# Design review: a minibinder against a bacteriocin immunity protein

An exposed leucine stood out on the helical site of the target, a bacteriocin immunity protein, with a proline-bearing loop to one side and aromatic residues to the other. The structures and binding effects described here, however plausible, were computed and never measured.

Target sequence: MVGMAEPNLESLIKDLYNHARHDLSEDLVAALLETAKKLPTTNEQLQAVRLSGLVNRELLLNPKHPAPELLNLARFIKREEAKYRGTATSALMYEELFKML

Starting binder, 77 residues: MSLKKFLKEIIRGAKELKDEAIEKNDAESRELLSLFVSAAKSTLEEHIEYLEKNFGDSGKKAIKEIKKVLKYAKKFQ

Folding the sequences together gives this model.
């Protein structure tokens, strides 16, 4: 399935939540749900960037066996960050999650 | 988890993923290492910014330790 049409953020979030949420921190699960609620009315690229800190934290805490759905989301976020980096971006949600480290 | 323990886990994770990438010698394991290193770089840079904004001189020792790990992680690129 890798290398077919790229999925959008909504499908990536649904796949991760539905198939692997039990392997994720509570903070990431909550952020996935919050993002899903906001997507109809917000910029997909901005929402992807806001998720990046939580996804990065998840990857760092479980390097050997990340869920495939987490990797798919991480790849999408990495591409969106590269596109969005030339504008003002906010990692404010990261500060709250950093307290958990 | 303390900052010291977190930094040690990043180093350990990078070493494990590099060892696996060498052993398997395939694109999938190399990509996993790349994603991990990218995540570490982004996270450590954000923590440096947080310490600079909120702790000033009090954060300088922690920032120095974070920069050591950031430099180490860049070796895996």
């Amino acid at each position: 399935m890798v290398g077919m049409a790229e999925p959008n953020l909504e499908s990536l979030i649904k796949d991760l939540y539905n198939h692997a949420r039990h392997d994720l921190s509570e903070d990431l699960v909550a952020a996935l749900l919050e993002t899903a609620k906001k997507l109809p009315t917000t910029n997909e690229q901005l929402q992807a960037v806001r998720l990046s800190g939580l996804v990065n934290r998840e990857l760092l805490l479980n390097p050997k066996h990340p869920a495939p759905e987490l990797l798919n989301l991480a790849r999408f976020i990495k591409r969106e960050e590269a596109k969005y980096r030339g504008t003002a971006t906010s990692a404010l949600m990261y500060e709250e999650l950093f307290k958990m480290l | 988890m303390s900052l010291k323990k977190f930094l040690k886990e990043i180093i350990r994770g990078a070493k494990e993923l590099k060892d696996e990438a060498i052993e398997k010698n395939d694109a999938e394991s190399r990509e996993l290492l790349s994603l991990f290193v990218s995540a570490a770089k982004s996270t450590l840079e954000e923590h440096i910014e947080y310490l600079e904004k909120n702790f000033g001189d009090s954060g300088k020792k922690a920032i120095k330790e974070i920069k050591k790990v950031l430099k180490y992680a860049k070796k895996f690129q």

That leucine, target Leu60, lay against Phe6 and Ile10 of the binder's first helix and Phe36, Ala39 and Thr43 of its second. Each round applied one or two swaps to the baseline, the best binder up to that point.

## Round 1: L35V and T43S

In the binder's second helix, Leu35 grazed target Leu59, Leu71, Arg75 and Lys78, while Thr43 rested on target Leu60. Owing to these swaps, the predicted complex weakened greatly. Val35 settled against target Leu59 and Leu71, but Ser43 only brushed Asn56 and Leu60. Losing threonine's methyl group may have uncovered Leu60, though neither swap was tested alone.

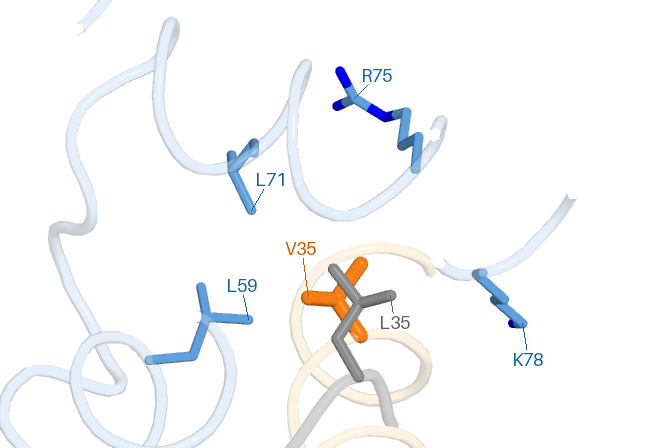
L35V beside target Leu59, Leu71, Arg75 and Lys78, with the old side chain gray, the new one orange and target residues blue. These views use one predicted model apiece and draw its polar contacts as dashes; a bond that most other predictions lack is treated as absent in the text.

## Round 2: H47I

Binder His47, farther along that helix, leaned on target Phe98. With H47I in place, predicted binding stayed about level, and the baseline stood. Isoleucine reached both Phe98 and Leu101 of the target, suggesting that this hydrophobic patch accepted an aliphatic side chain about as readily as a ring.

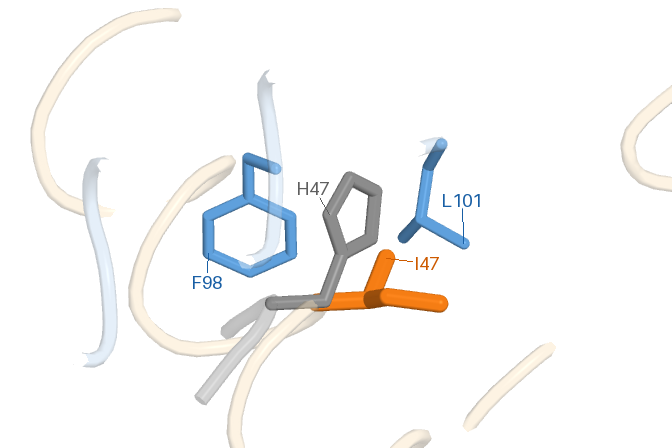
H47I beside target Phe98 and Leu101.

## Round 3: E46N

Binder Glu46, also in the second helix, lay against target Tyr94. The E46N variant was predicted to bind more strongly and became the baseline. Asn46 kept that contact, binder Met1 and Phe6 gained packing with target Leu61, and binder Ser38 hydrogen-bonded to target Lys78. A neutral amide probably relieved repulsion from nearby target Glu81.

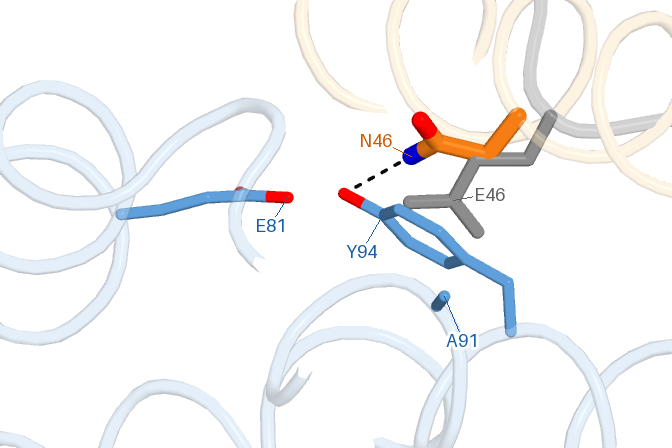
E46N beside target Glu81, Ala91 and Tyr94.

## Round 4: A39G

Binder Ala39, midway along the second helix, nestled against target Asn56 and Leu60. Owing to A39G, the modelled complex weakened sharply. The variant could not be placed reliably on the target. Glycine likely both removed a snug methyl group and loosened the helix.

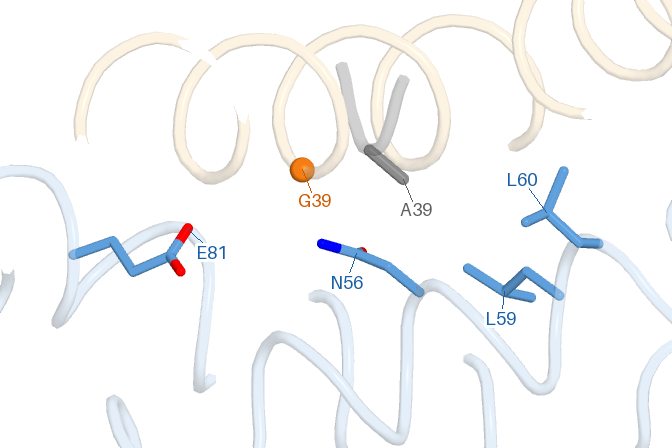
A39G beside target Asn56, Leu59, Leu60 and Glu81.

## Round 5: E16P and L35Y

Binder Glu16, in the first helix, skimmed target Pro63 and Lys64, while binder Leu35 now rested on target Arg75. With both swaps in place, predicted binding fell steeply. No dependable bound arrangement emerged. Proline may have disrupted the helix, or tyrosine may have crowded the interface.

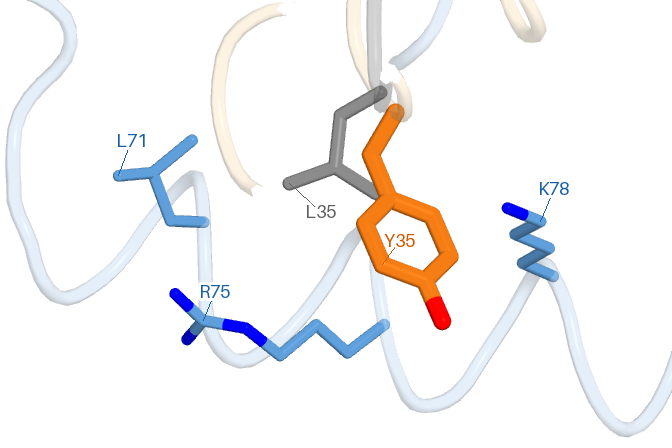
L35Y, overlaid on the earlier design's pose, beside target Leu71, Arg75 and Lys78.

## Round 6: L3F and G13A

In the binder's first helix, Leu3 had no lasting target contact and Gly13 just reached target Pro63. The double variant was predicted to bind far less strongly. Phe3 met target Leu101, Ala13 met target Pro63, and binder Glu16 formed a salt bridge with target Lys64. However, binder Met1 and Phe6 left target Leu61, and binder Ile10 left Leu60, so the added bulk may have shifted the helix.

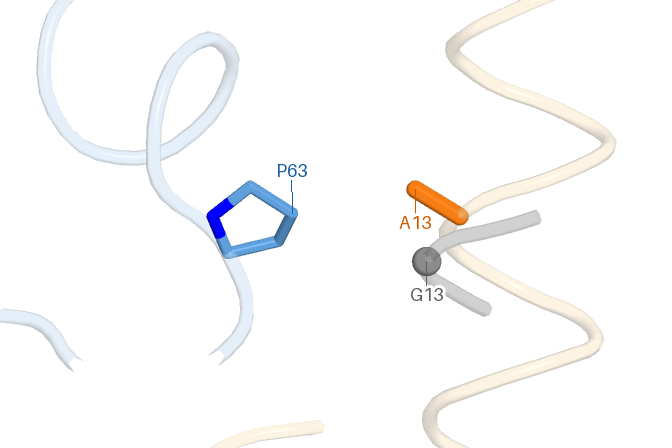
G13A beside target Pro63.

## Round 7: G56H

Binder Gly56 sat in a loop away from the target. After G56H, the modelled complex held about as before, and the swap was not kept. Histidine also found no partner, which probably explained the indifference.

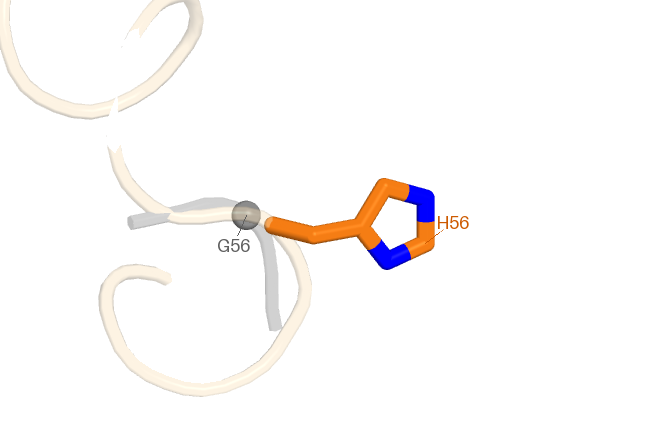
G56H, with no target residue near enough to draw.

## Round 8: L7R and D57P

Neither Leu7, in the binder's first helix, nor Asp57, in its third, steadily touched the target. With these swaps in place, computed binding dropped far. The new residues also stayed clear. Binder Leu17 and Leu32 picked up target Lys64, but the first helix lost its packing with target Leu60 and Leu61. The new charge or the proline may have disturbed the binder's own fold.

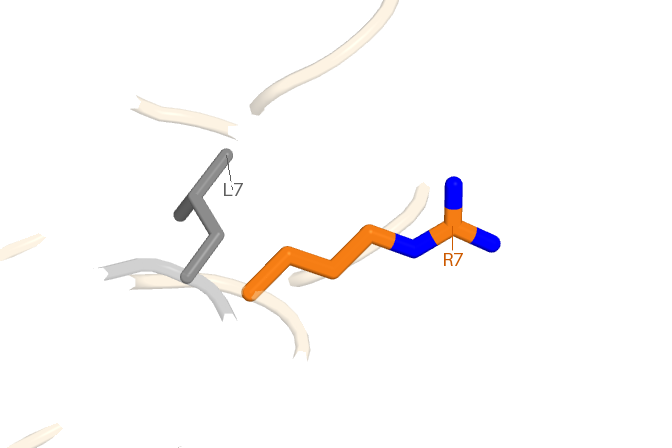
L7R, with no target residue near enough to draw.

## Round 9: E31M and A39S

In the binder's second helix, Glu31 formed a salt bridge with target Arg75, and Ala39 sat against target Asn56 and Leu60. This variant was expected to bind much less strongly. Met31 lay along target Arg75, Ser39 hydrogen-bonded to target Asn56 but left Leu60, and binder Leu35 moved from target Arg75 to Leu59. The lost charge pair, the lost hydrophobic contact or both could have been responsible.

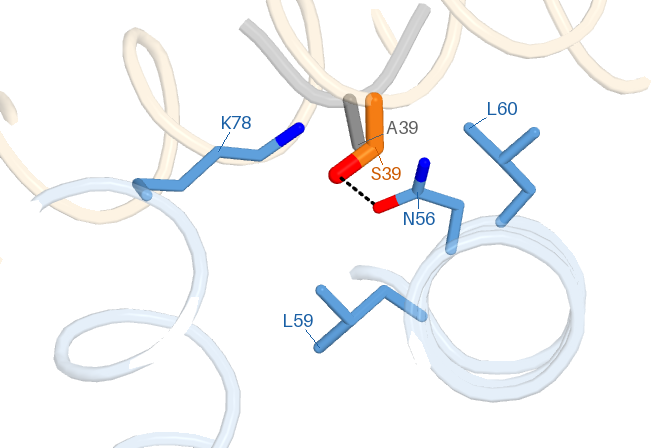
A39S beside target Asn56, Leu59, Leu60 and Lys78.

## Round 10: F36Y

Binder Phe36, in the second helix, covered target Leu59, Leu60 and Pro63. Owing to F36Y, the predicted complex weakened. Tyrosine covered the same residues, but binder Met1 and Phe6 lost target Leu61. A hydroxyl without a partner may have been costly to bury there.

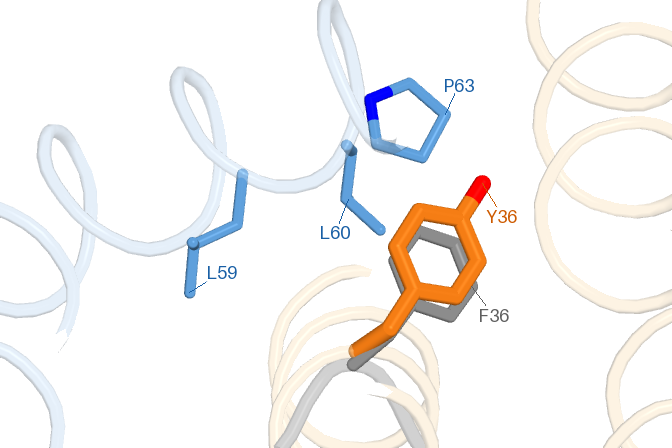
F36Y beside target Leu59, Leu60 and Pro63.

## Round 11: A40Y and S42K

In the binder's second helix, Ala40 grazed target Leu60, and Ser42 grazed target Asn56, Glu81 and Tyr94. With this pair in place, predicted binding fell sharply. Neither larger side chain made firm contact. Binder Glu49 gained packing and a hydrogen bond with target Tyr94, but the contacts gained in round 3 vanished, perhaps because the bulk tilted the binder.

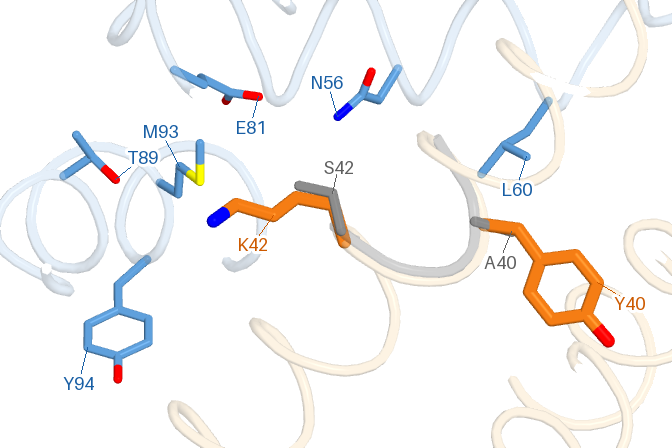
S42K and A40Y beside target Asn56, Leu60, Glu81 and Tyr94.

## Round 12: L3R and A39F

Binder Leu3 had no steady partner, whereas binder Ala39 fitted against target Asn56 and Leu60. The variant was computed to bind far less strongly. Arg3 stayed free, and Phe39 lay instead against target Leu59, Ala74 and Lys78. Despite new contacts elsewhere, binder Phe6 and Ser38 lost their packing with target Leu61 and Lys78, respectively. The ring was probably too large for alanine's niche, though L3R may have contributed.

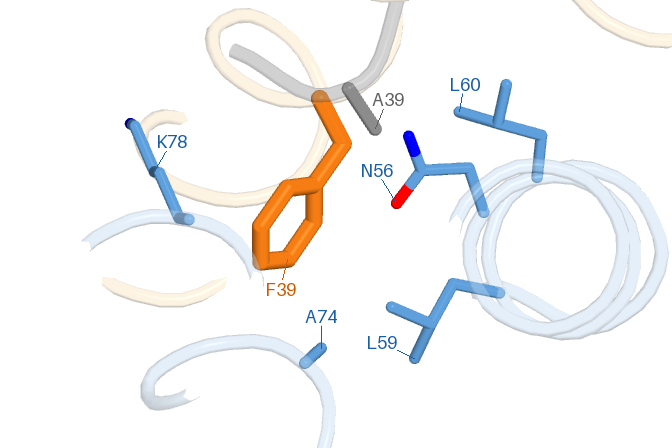
A39F beside target Asn56, Leu59, Leu60, Ala74 and Lys78.

## Round 13: F36E

The ring of binder Phe36 spanned target Leu59, Leu60 and Pro63. Owing to F36E, the modelled complex weakened severely. Its geometry was uncertain, but a carboxylate was probably a poor match for that nonpolar surface.

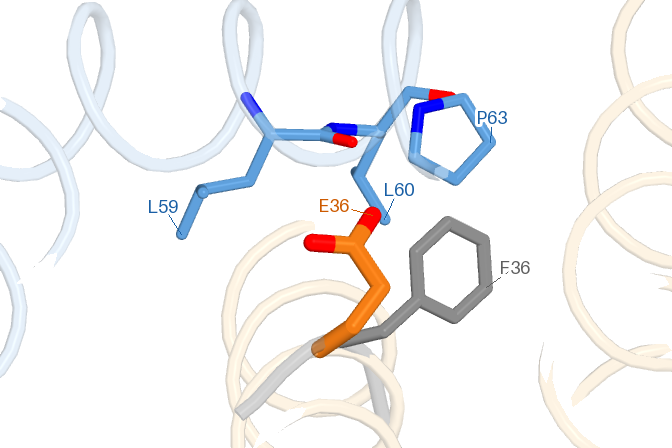
F36E, overlaid on the earlier design's pose, beside target Leu59, Leu60 and Pro63.

## Round 14: I10M and L17I

In the binder's first helix, Ile10 touched target Leu60 and Leu17 touched target Pro63. With both swaps in place, expected binding fell a long way. Each new residue kept its partner, yet packing with target Leu61 and the hydrogen bond to target Lys78 disappeared. Side-chain shape may have mattered, although the contacts did not fully explain so large a drop.

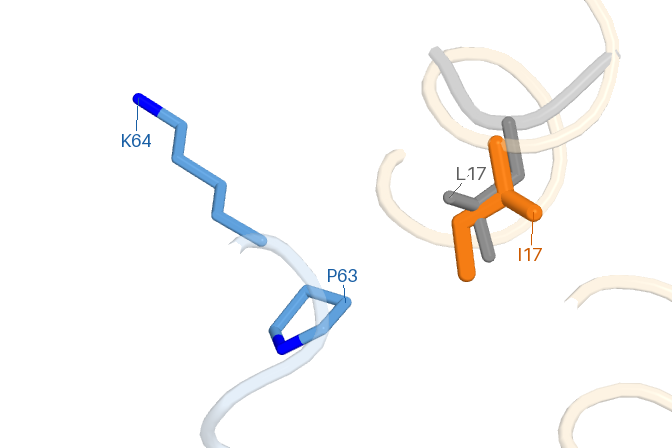
L17I beside target Pro63 and Lys64.

## Round 15: F36Y and H47M

Binder Phe36 lay over target Leu59, Leu60 and Pro63, and binder His47 over target Phe98 and Leu101. The double variant was predicted to bind more strongly and became the baseline. Tyr36 kept the ring's contacts and added a hydrogen bond to the backbone of target Leu60, while Met47 rested on target Phe98. Since F36Y alone had fared worse, flexible methionine may have let the helix settle so that the hydroxyl found a partner. H47M was never tested alone.

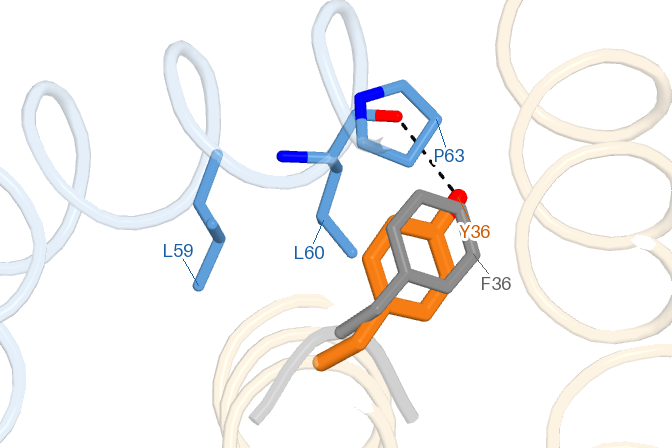
F36Y beside target Leu59, Leu60 and Pro63.

## Round 16: Y36R

Binder Tyr36 covered target Leu59, Leu60 and Pro63 and hydrogen-bonded to the Leu60 backbone. Owing to Y36R, the predicted complex weakened. Arginine hydrogen-bonded to the backbones of target Leu59 and Leu60 and still lay against Leu60 and Pro63, but lost packing with Leu59. Polar contacts apparently could not replace the ring.

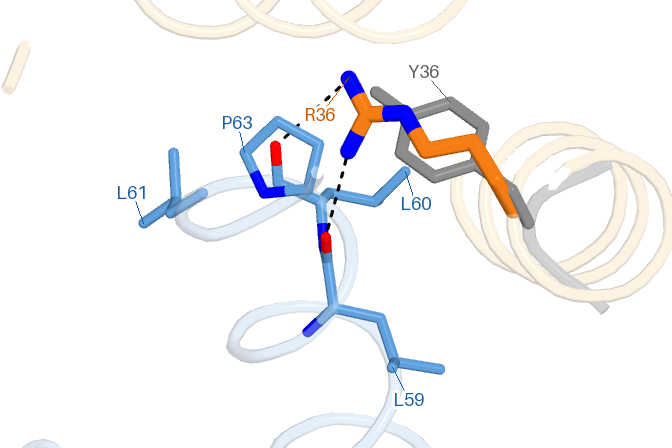
Y36R beside target Leu59, Leu60, Leu61 and Pro63.

## The design with F36Y, E46N and H47M

The best design overall came from round 15. It was predicted to bind more strongly than the start, with a confidently modelled interface.

Final sequence: MSLKKFLKEIIRGAKELKDEAIEKNDAESRELLSLYVSAAKSTLENMIEYLEKNFGDSGKKAIKEIKKVLKYAKKFQ

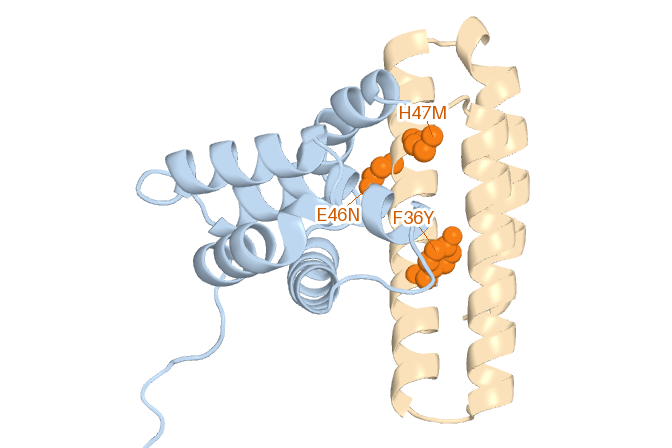
The whole final complex, with the target pale blue, the binder pale orange and side chains changed from the start as orange spheres.

## What this target wanted

The predictions favored close hydrophobic cover of target Leu59, Leu60 and Pro63. That meant an aromatic ring at binder position 36 and alanine at 39, supported by binder Ile10, Leu17 and Thr43. Tyrosine at 36 came out ahead only alongside Met47, which faced target Phe98. Neutral asparagine was preferred to glutamate at binder position 46. The best design also kept binder Glu31 paired with target Arg75 and binder Ser38 with target Lys78, though neither pairing was tested in isolation.

The predictions disfavored charge at position 36 and glycine at 39. Paired swaps that put serine or phenylalanine at 39, bulk at 40 and 42, or proline in a helix also fared badly. Many weaker variants lost the packing of binder Met1 and Phe6 against target Leu61, so preserving it looked more useful than adding contacts at the rim.